Scientist: The target is a type II toxin-antitoxin system PemK/MazF family toxin from Bacillales.

Target sequence: MMEMEKKASFRNGKQIQMFVKRGELWRADLSGLDAFNRREVILLILQNDMGNRFSPTSIAVLSAKEDQEDDQYIETIYRKTSYGFLKIRLDVCQLSTIDKRGRLIERLGRVNDRILENIERKYAVLLKGA

Starting antibody Fv, each chain numbered sequentially: VH: QVQLVQSGAEVKKPGSSVKVSCKASGGRFSIRQFSWVRQAPGQGLEWMGSIFITKNIANYAQKFQGRVTITADESTSTAYMELSSLRSEDTAVYYCARLNVFLLQHWGQGTLVTVSS VL: DIQMTQSPSSVSASVGDRVTITCRASQGIKRNLNWYQQKPGKAPKLLIYAASRRESGVPSRFSGSGSGTDFTLTISSLQPEDFATYYCQQPKLPWTFGQGTKVEIK

Colleague: Every structure and outcome here is a computed prediction, not an experimental measurement.

Scientist: What happens with VH F52L+Q105K and VL K92Y?

Colleague: The variant is predicted to destabilize the complex. In CDR-H2, VH F52 lies against target Y78, F85, L86 and K87, and the smaller leucine loses L86. VL Y92 in CDR-L3 trades a salt bridge to target E106 for a hydrogen bond and packing, while VH 105 makes no lasting contact either way. Losing the ring may matter, but no mutation is isolated.

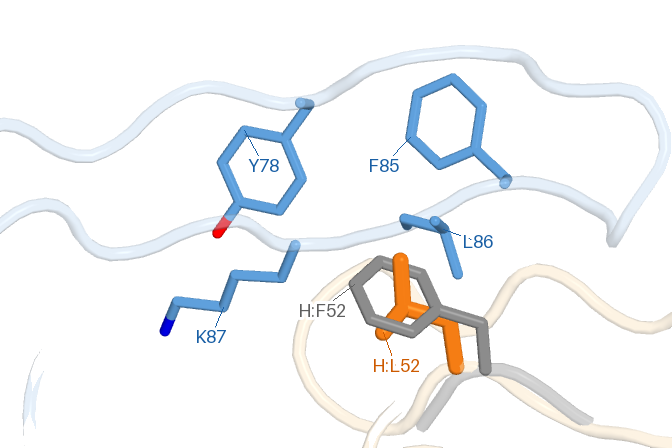
VH F52L with target Y78, F85, L86 and K87, showing the old side chain gray, the new one orange and the target blue. Only one of the repeated predictions is pictured each time, with dashes for its possible hydrogen bonds; the text goes by what most predictions agree on, which may be fewer bonds.

Scientist: And VH R32N+K55L+V101L?

Colleague: These are predicted to stabilize the complex, and become the working design. In CDR-H1, VH R32 sits near target K87 and R89, so neutral asparagine probably relieves repulsion. VH L101 in CDR-H3 extends its packing from target I42 to E40 and V41. VH L55 in CDR-H2 keeps target F85 but loses Y78.

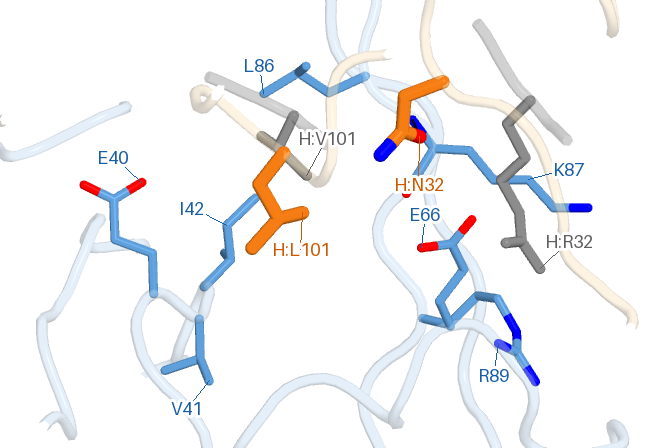
VH V101L+R32N with target E40, V41, I42, E66, L86, K87 and R89.

Scientist: What about VL P91N alone?

Colleague: Destabilization is predicted. This CDR-L3 proline rests against target Y83, whereas asparagine only grazes Y83 and R27. The aromatic ring seems to prefer a nonpolar neighbor, and proline may also hold the loop in shape.

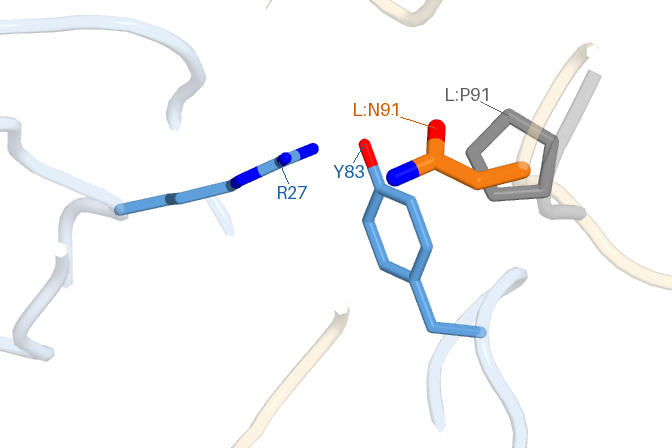
VL P91N with target R27 and Y83.

Scientist: How does VH T54D fare in CDR-H2?

Colleague: It is predicted to stabilize the complex and joins the working design. Threonine just packs against target Y78. Aspartate keeps that contact, hydrogen-bonds to Y78 and forms a salt bridge with target K87. A carboxylate plausibly suits this spot because it has both a donor and a positive charge within reach.

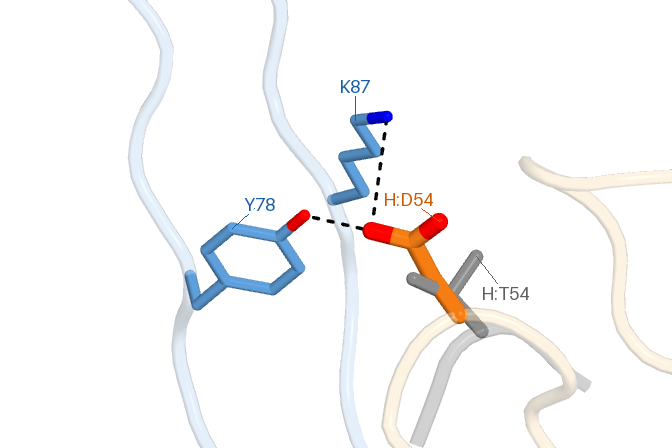
VH T54D with target Y78 and K87.

Scientist: Suppose we add VH R98Y+L101F and VL L93E?

Colleague: The predicted complex is less stable. In CDR-H3, VH Y98 replaces a salt bridge to target E66 with a hydrogen bond and packing, and VH F101 keeps target I42 but loses E40 and V41. VL E93 in CDR-L3 retains the backbone hydrogen bond to target S82 but leaves G84. Any of these losses could contribute.

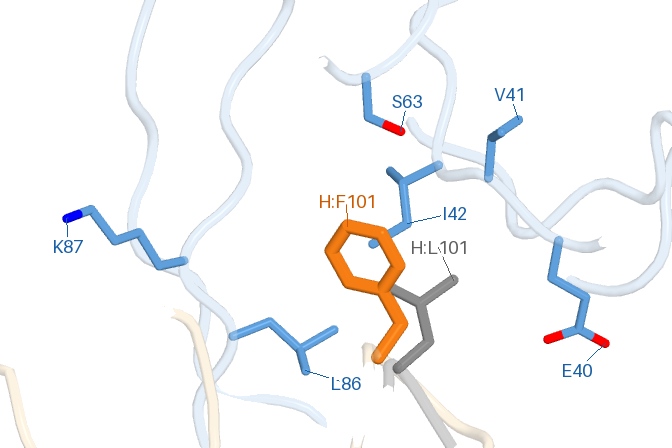
VH L101F with target E40, V41, I42, S63, L86 and K87.

Scientist: What do VH R28N+D54I and VL Y49K do?

Colleague: They are predicted to destabilize the complex greatly. The variant has no reliable placement on the target, so I can only describe what is replaced. VH R28 in CDR-H1 touches target E66 and D67 and pairs with E69, VH D54 engages target Y78 and K87, and framework residue VL Y49 lies against target R39 and E40.

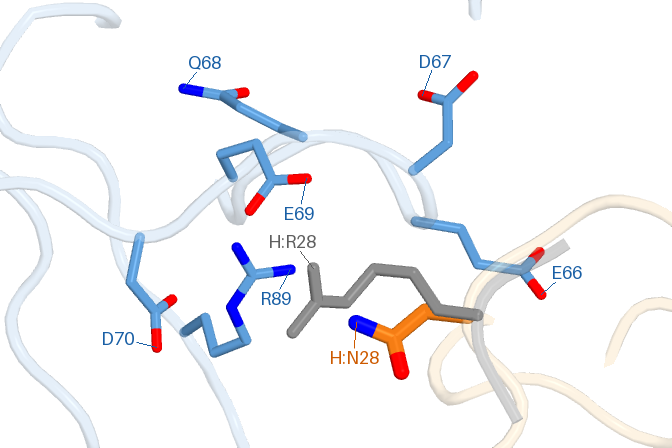
VH R28N with target E66, D67, Q68, E69, D70 and R89.

Scientist: How about VH F102Y with VL R53K+K92L?

Colleague: A large loss of stability is predicted. In CDR-H3, VH Y102 gains hydrogen bonds to target R27 and E40 but gives up the phenylalanine's packing on L86 and L108. VL L92 loses the salt bridge to target E106, while VL K53 in CDR-L2 keeps the one to D29. The new hydrogen bonds apparently fail to compensate.

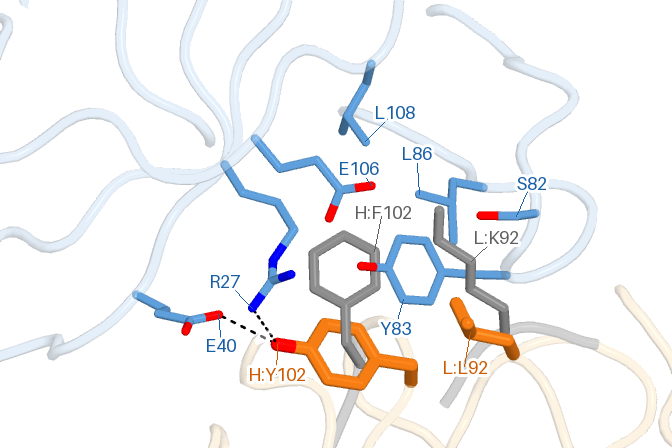
VH F102Y and VL K92L with target R27, E40, S82, Y83, L86, E106 and L108.

Scientist: And VH I31A+D54P with VL R53V?

Colleague: This set is predicted to destabilize the complex. In CDR-H1, VH I31 contacts target E66, K87 and R89, but alanine merely brushes K87. VH P54 touches target Y78 without aspartate's hydrogen bond or salt bridge. VL V53 leaves target D29 for R39. Shorter reach and lost charge pairs could both contribute.

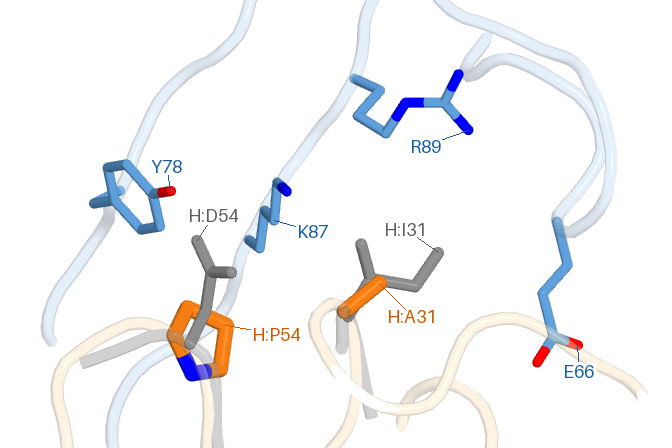
VH D54P+I31A with target E66, Y78, K87 and R89.

Scientist: What comes of VH Q33N+L103Y?

Colleague: The pair is predicted to destabilize the complex sharply. In CDR-H1, VH 33 loses its faint contact with target Y83, G84 and F85. In CDR-H3, VH L103 packs against target E40, whereas tyrosine only skims E40 and R27. These modest changes don't explain so large an effect.

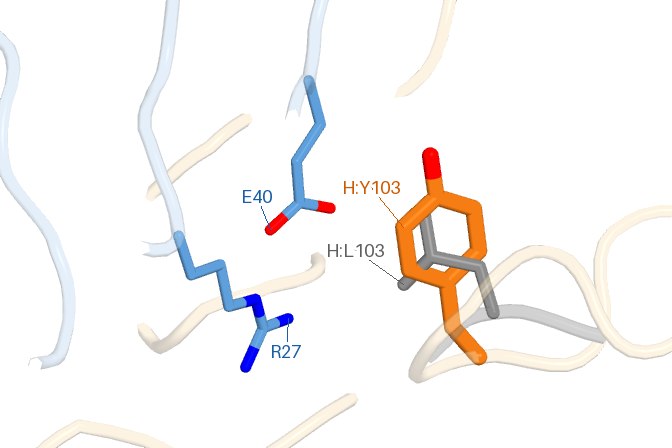
VH L103Y with target R27 and E40.

Scientist: Where does VH R28S+F52L+N100D leave us?

Colleague: With a complex predicted to be less stable. VH S28 loses the salt bridge to target E69, and VH L52 retains only target F85. In CDR-H3, VH N100 just grazes target E66, and aspartate puts a negative charge beside that glutamate, which probably repels it.

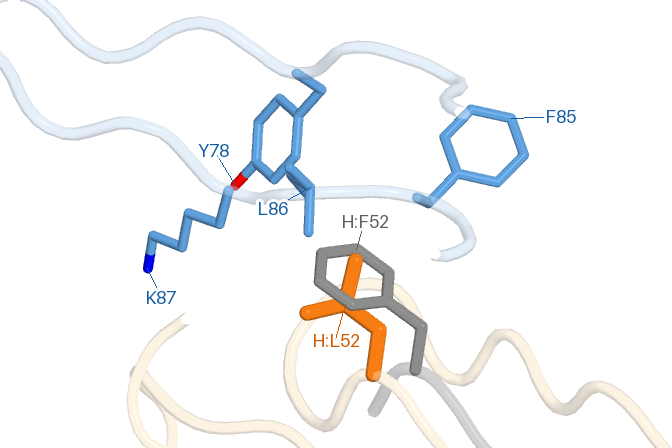
VH F52L with target Y78, F85, L86 and K87.

Scientist: What about VH I31N+N100Y?

Colleague: Together they are predicted to stabilize the complex, and both enter the working design. VH N31 hydrogen-bonds to target K87 and the E66 backbone, where isoleucine could only pack, and still touches R89. VH Y100 reaches the backbone of target A64 with a hydrogen bond and lies along K65 and E66. VH N32 also gains a hydrogen bond to E66. This target loop seems to favor neutral polar partners here.

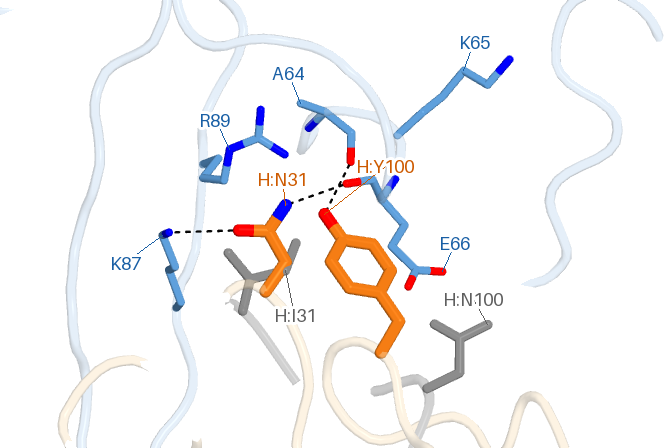
VH I31N+N100Y with target A64, K65, E66, K87 and R89.

Scientist: Next, VH R28N+L103R and VL E55Y?

Colleague: The prediction is a destabilized complex. VH R103 gains a salt bridge to target E40 but stops packing on R39. VL Y55 in CDR-L2 loses glutamate's salt bridge to that same arginine, and VH N28 lets go of target D67 and E69. Hydrogen bonds from VH N31, N32 and Y100 also disappear, so the cost may be spread widely.

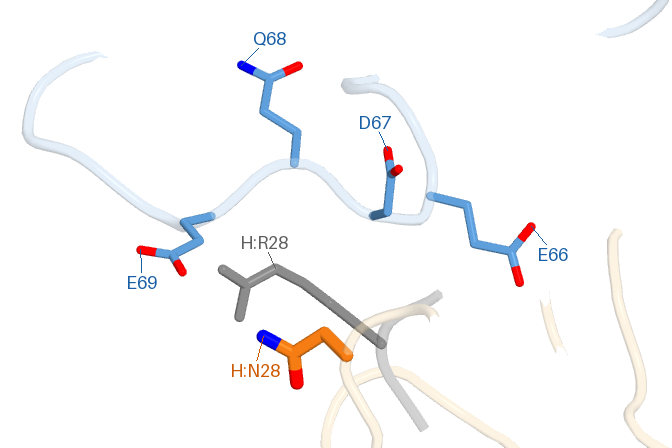
VH R28N with target E66, D67, Q68 and E69.

Scientist: And VH Q33R+F52P+L103T?

Colleague: Predicted stability falls steeply. VH P52 keeps only a trace of contact with target F85, VH T103 no longer reaches target R39 or E40, and VH R33 remains as marginal as the glutamine. Stripping nonpolar packing from two loops at once is a likely cause.

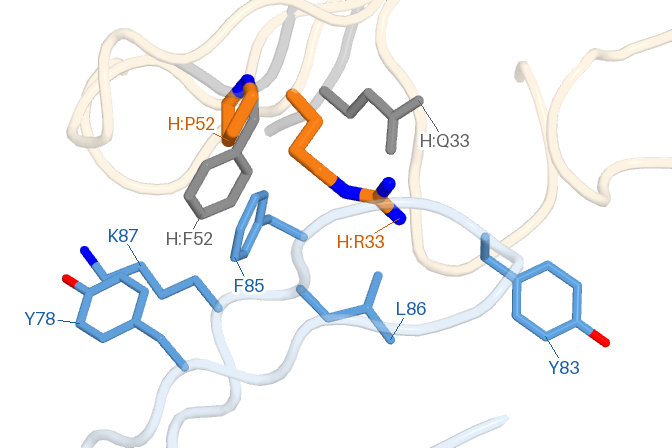
VH F52P+Q33R with target Y78, Y83, F85, L86 and K87.

Scientist: What does VH N32Y do by itself?

Colleague: It is predicted to destabilize the complex. Tyrosine packs against target E66 but loses asparagine's hydrogen bond to it. Nearby, VH R28 loses target D67 and VH Y100 loses K65, suggesting that the bulky ring crowds its neighbors.

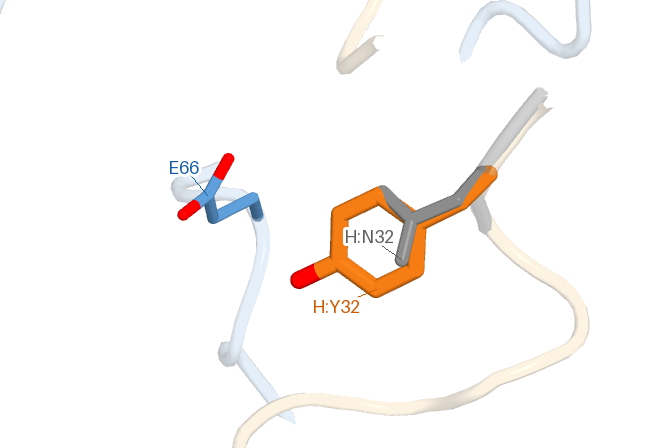
VH N32Y with target E66.

Scientist: How does VL N32S+R53L+K92Y turn out?

Colleague: It is predicted to stabilize the complex and becomes the working design. In CDR-L1, VL S32 keeps the hydrogen bonds to target R27 and Y83, adds one to E106 and packs on Y83. VL Y92 packs against and hydrogen-bonds to E106, whose salt bridge passes to VL K30. VL L53 still touches target D29, without a charge pair. The credit can't be divided, but K92Y also appears in the first variant, so that setback may come from its companions.

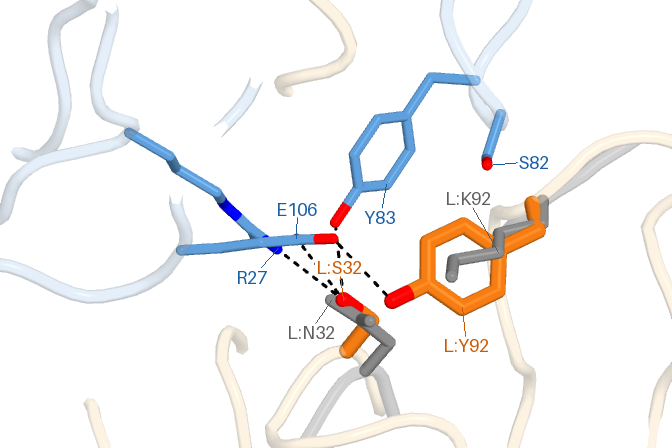
VL N32S+K92Y with target R27, S82, Y83 and E106.

Scientist: What about VH G27W+F52G and VL Y49F?

Colleague: They are predicted to destabilize the complex severely. VH G52 has no side chain and loses the whole target patch around F85. VH W27 in CDR-H1 hardly meets target D67, and VH R28 and N32 lose hydrogen bonds to that loop. VL F49 preserves the packing on target R39 and E40, so the VH mutations are the likelier culprits.

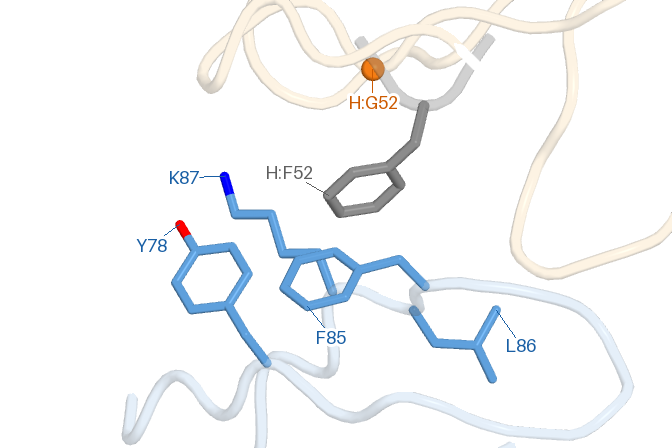
VH F52G with target Y78, F85, L86 and K87.

Scientist: And VL R54L in CDR-L2?

Colleague: Predicted stability is essentially unchanged, so the working design stays. Arginine has no lasting target contact, and leucine only brushes target R39. VH L104 and VL E55 each lose a contact with R39, with little apparent consequence.

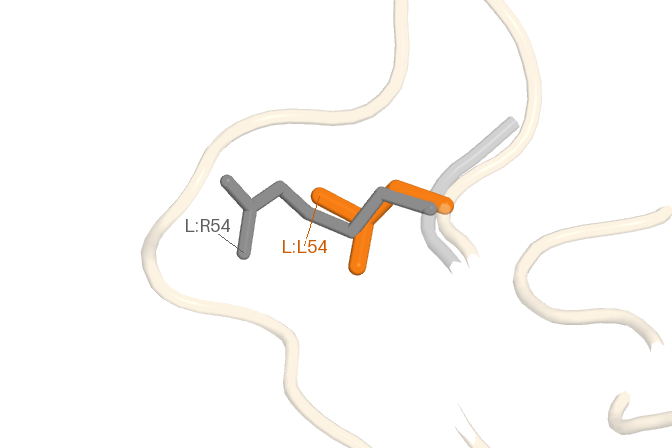
VL R54L, with no target residue close enough to draw.

Scientist: Which design is best overall?

Colleague: The one carrying VH I31N+R32N+T54D+K55L+N100Y+V101L and VL N32S+R53L+K92Y. It is predicted to stabilize the complex greatly relative to the start, and its interface is modelled with confidence.

Final sequence: VH: QVQLVQSGAEVKKPGSSVKVSCKASGGRFSNNQFSWVRQAPGQGLEWMGSIFIDLNIANYAQKFQGRVTITADESTSTAYMELSSLRSEDTAVYYCARLYLFLLQHWGQGTLVTVSS VL: DIQMTQSPSSVSASVGDRVTITCRASQGIKRSLNWYQQKPGKAPKLLIYAASLRESGVPSRFSGSGSGTDFTLTISSLQPEDFATYYCQQPYLPWTFGQGTKVEIK

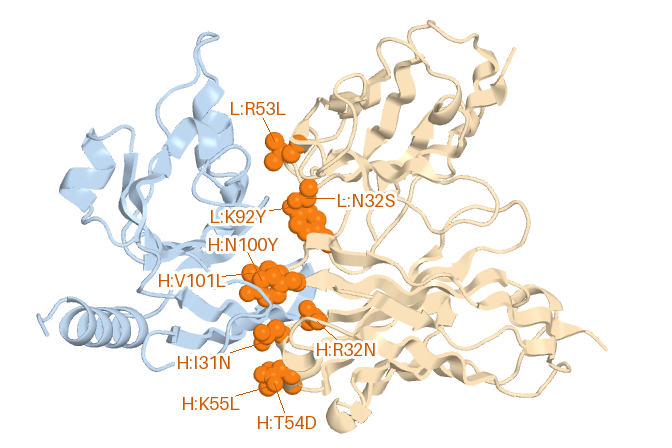
The final complex, with the target pale blue, the binder pale orange and side chains that differ from the start as orange spheres.

Scientist: So what does this target want from a binder?

Colleague: The predictions favor nonpolar packing on its strands: phenylalanine at VH 52 against target Y78 and F85 through K87, leucine and phenylalanine at VH 101 and 102 around target I42, and proline at VL 91 on target Y83. Leucine at VH 103 covers target R39.

Around that packing, they favor matched charges: VH D54 with target K87, VH R28 with E69, VH R98 with E66, and VL E55 with R39. Small, neutral hydrogen-bonding side chains suit VH 31 and 32 near target E66 and K87, and VL 32 near target R27, Y83 and E106. Tyrosines at VH 100 and VL 92 supply both packing and hydrogen bonds.

They disfavor shrinking VH F52, putting a bulky ring at VH 32 or asparagine at VL 91, and placing like charges near target E66 or K87. Most mutations come in groups, so the evidence is firmest for VH 32, VH 54 and VL 91, where single mutations change the predicted stability.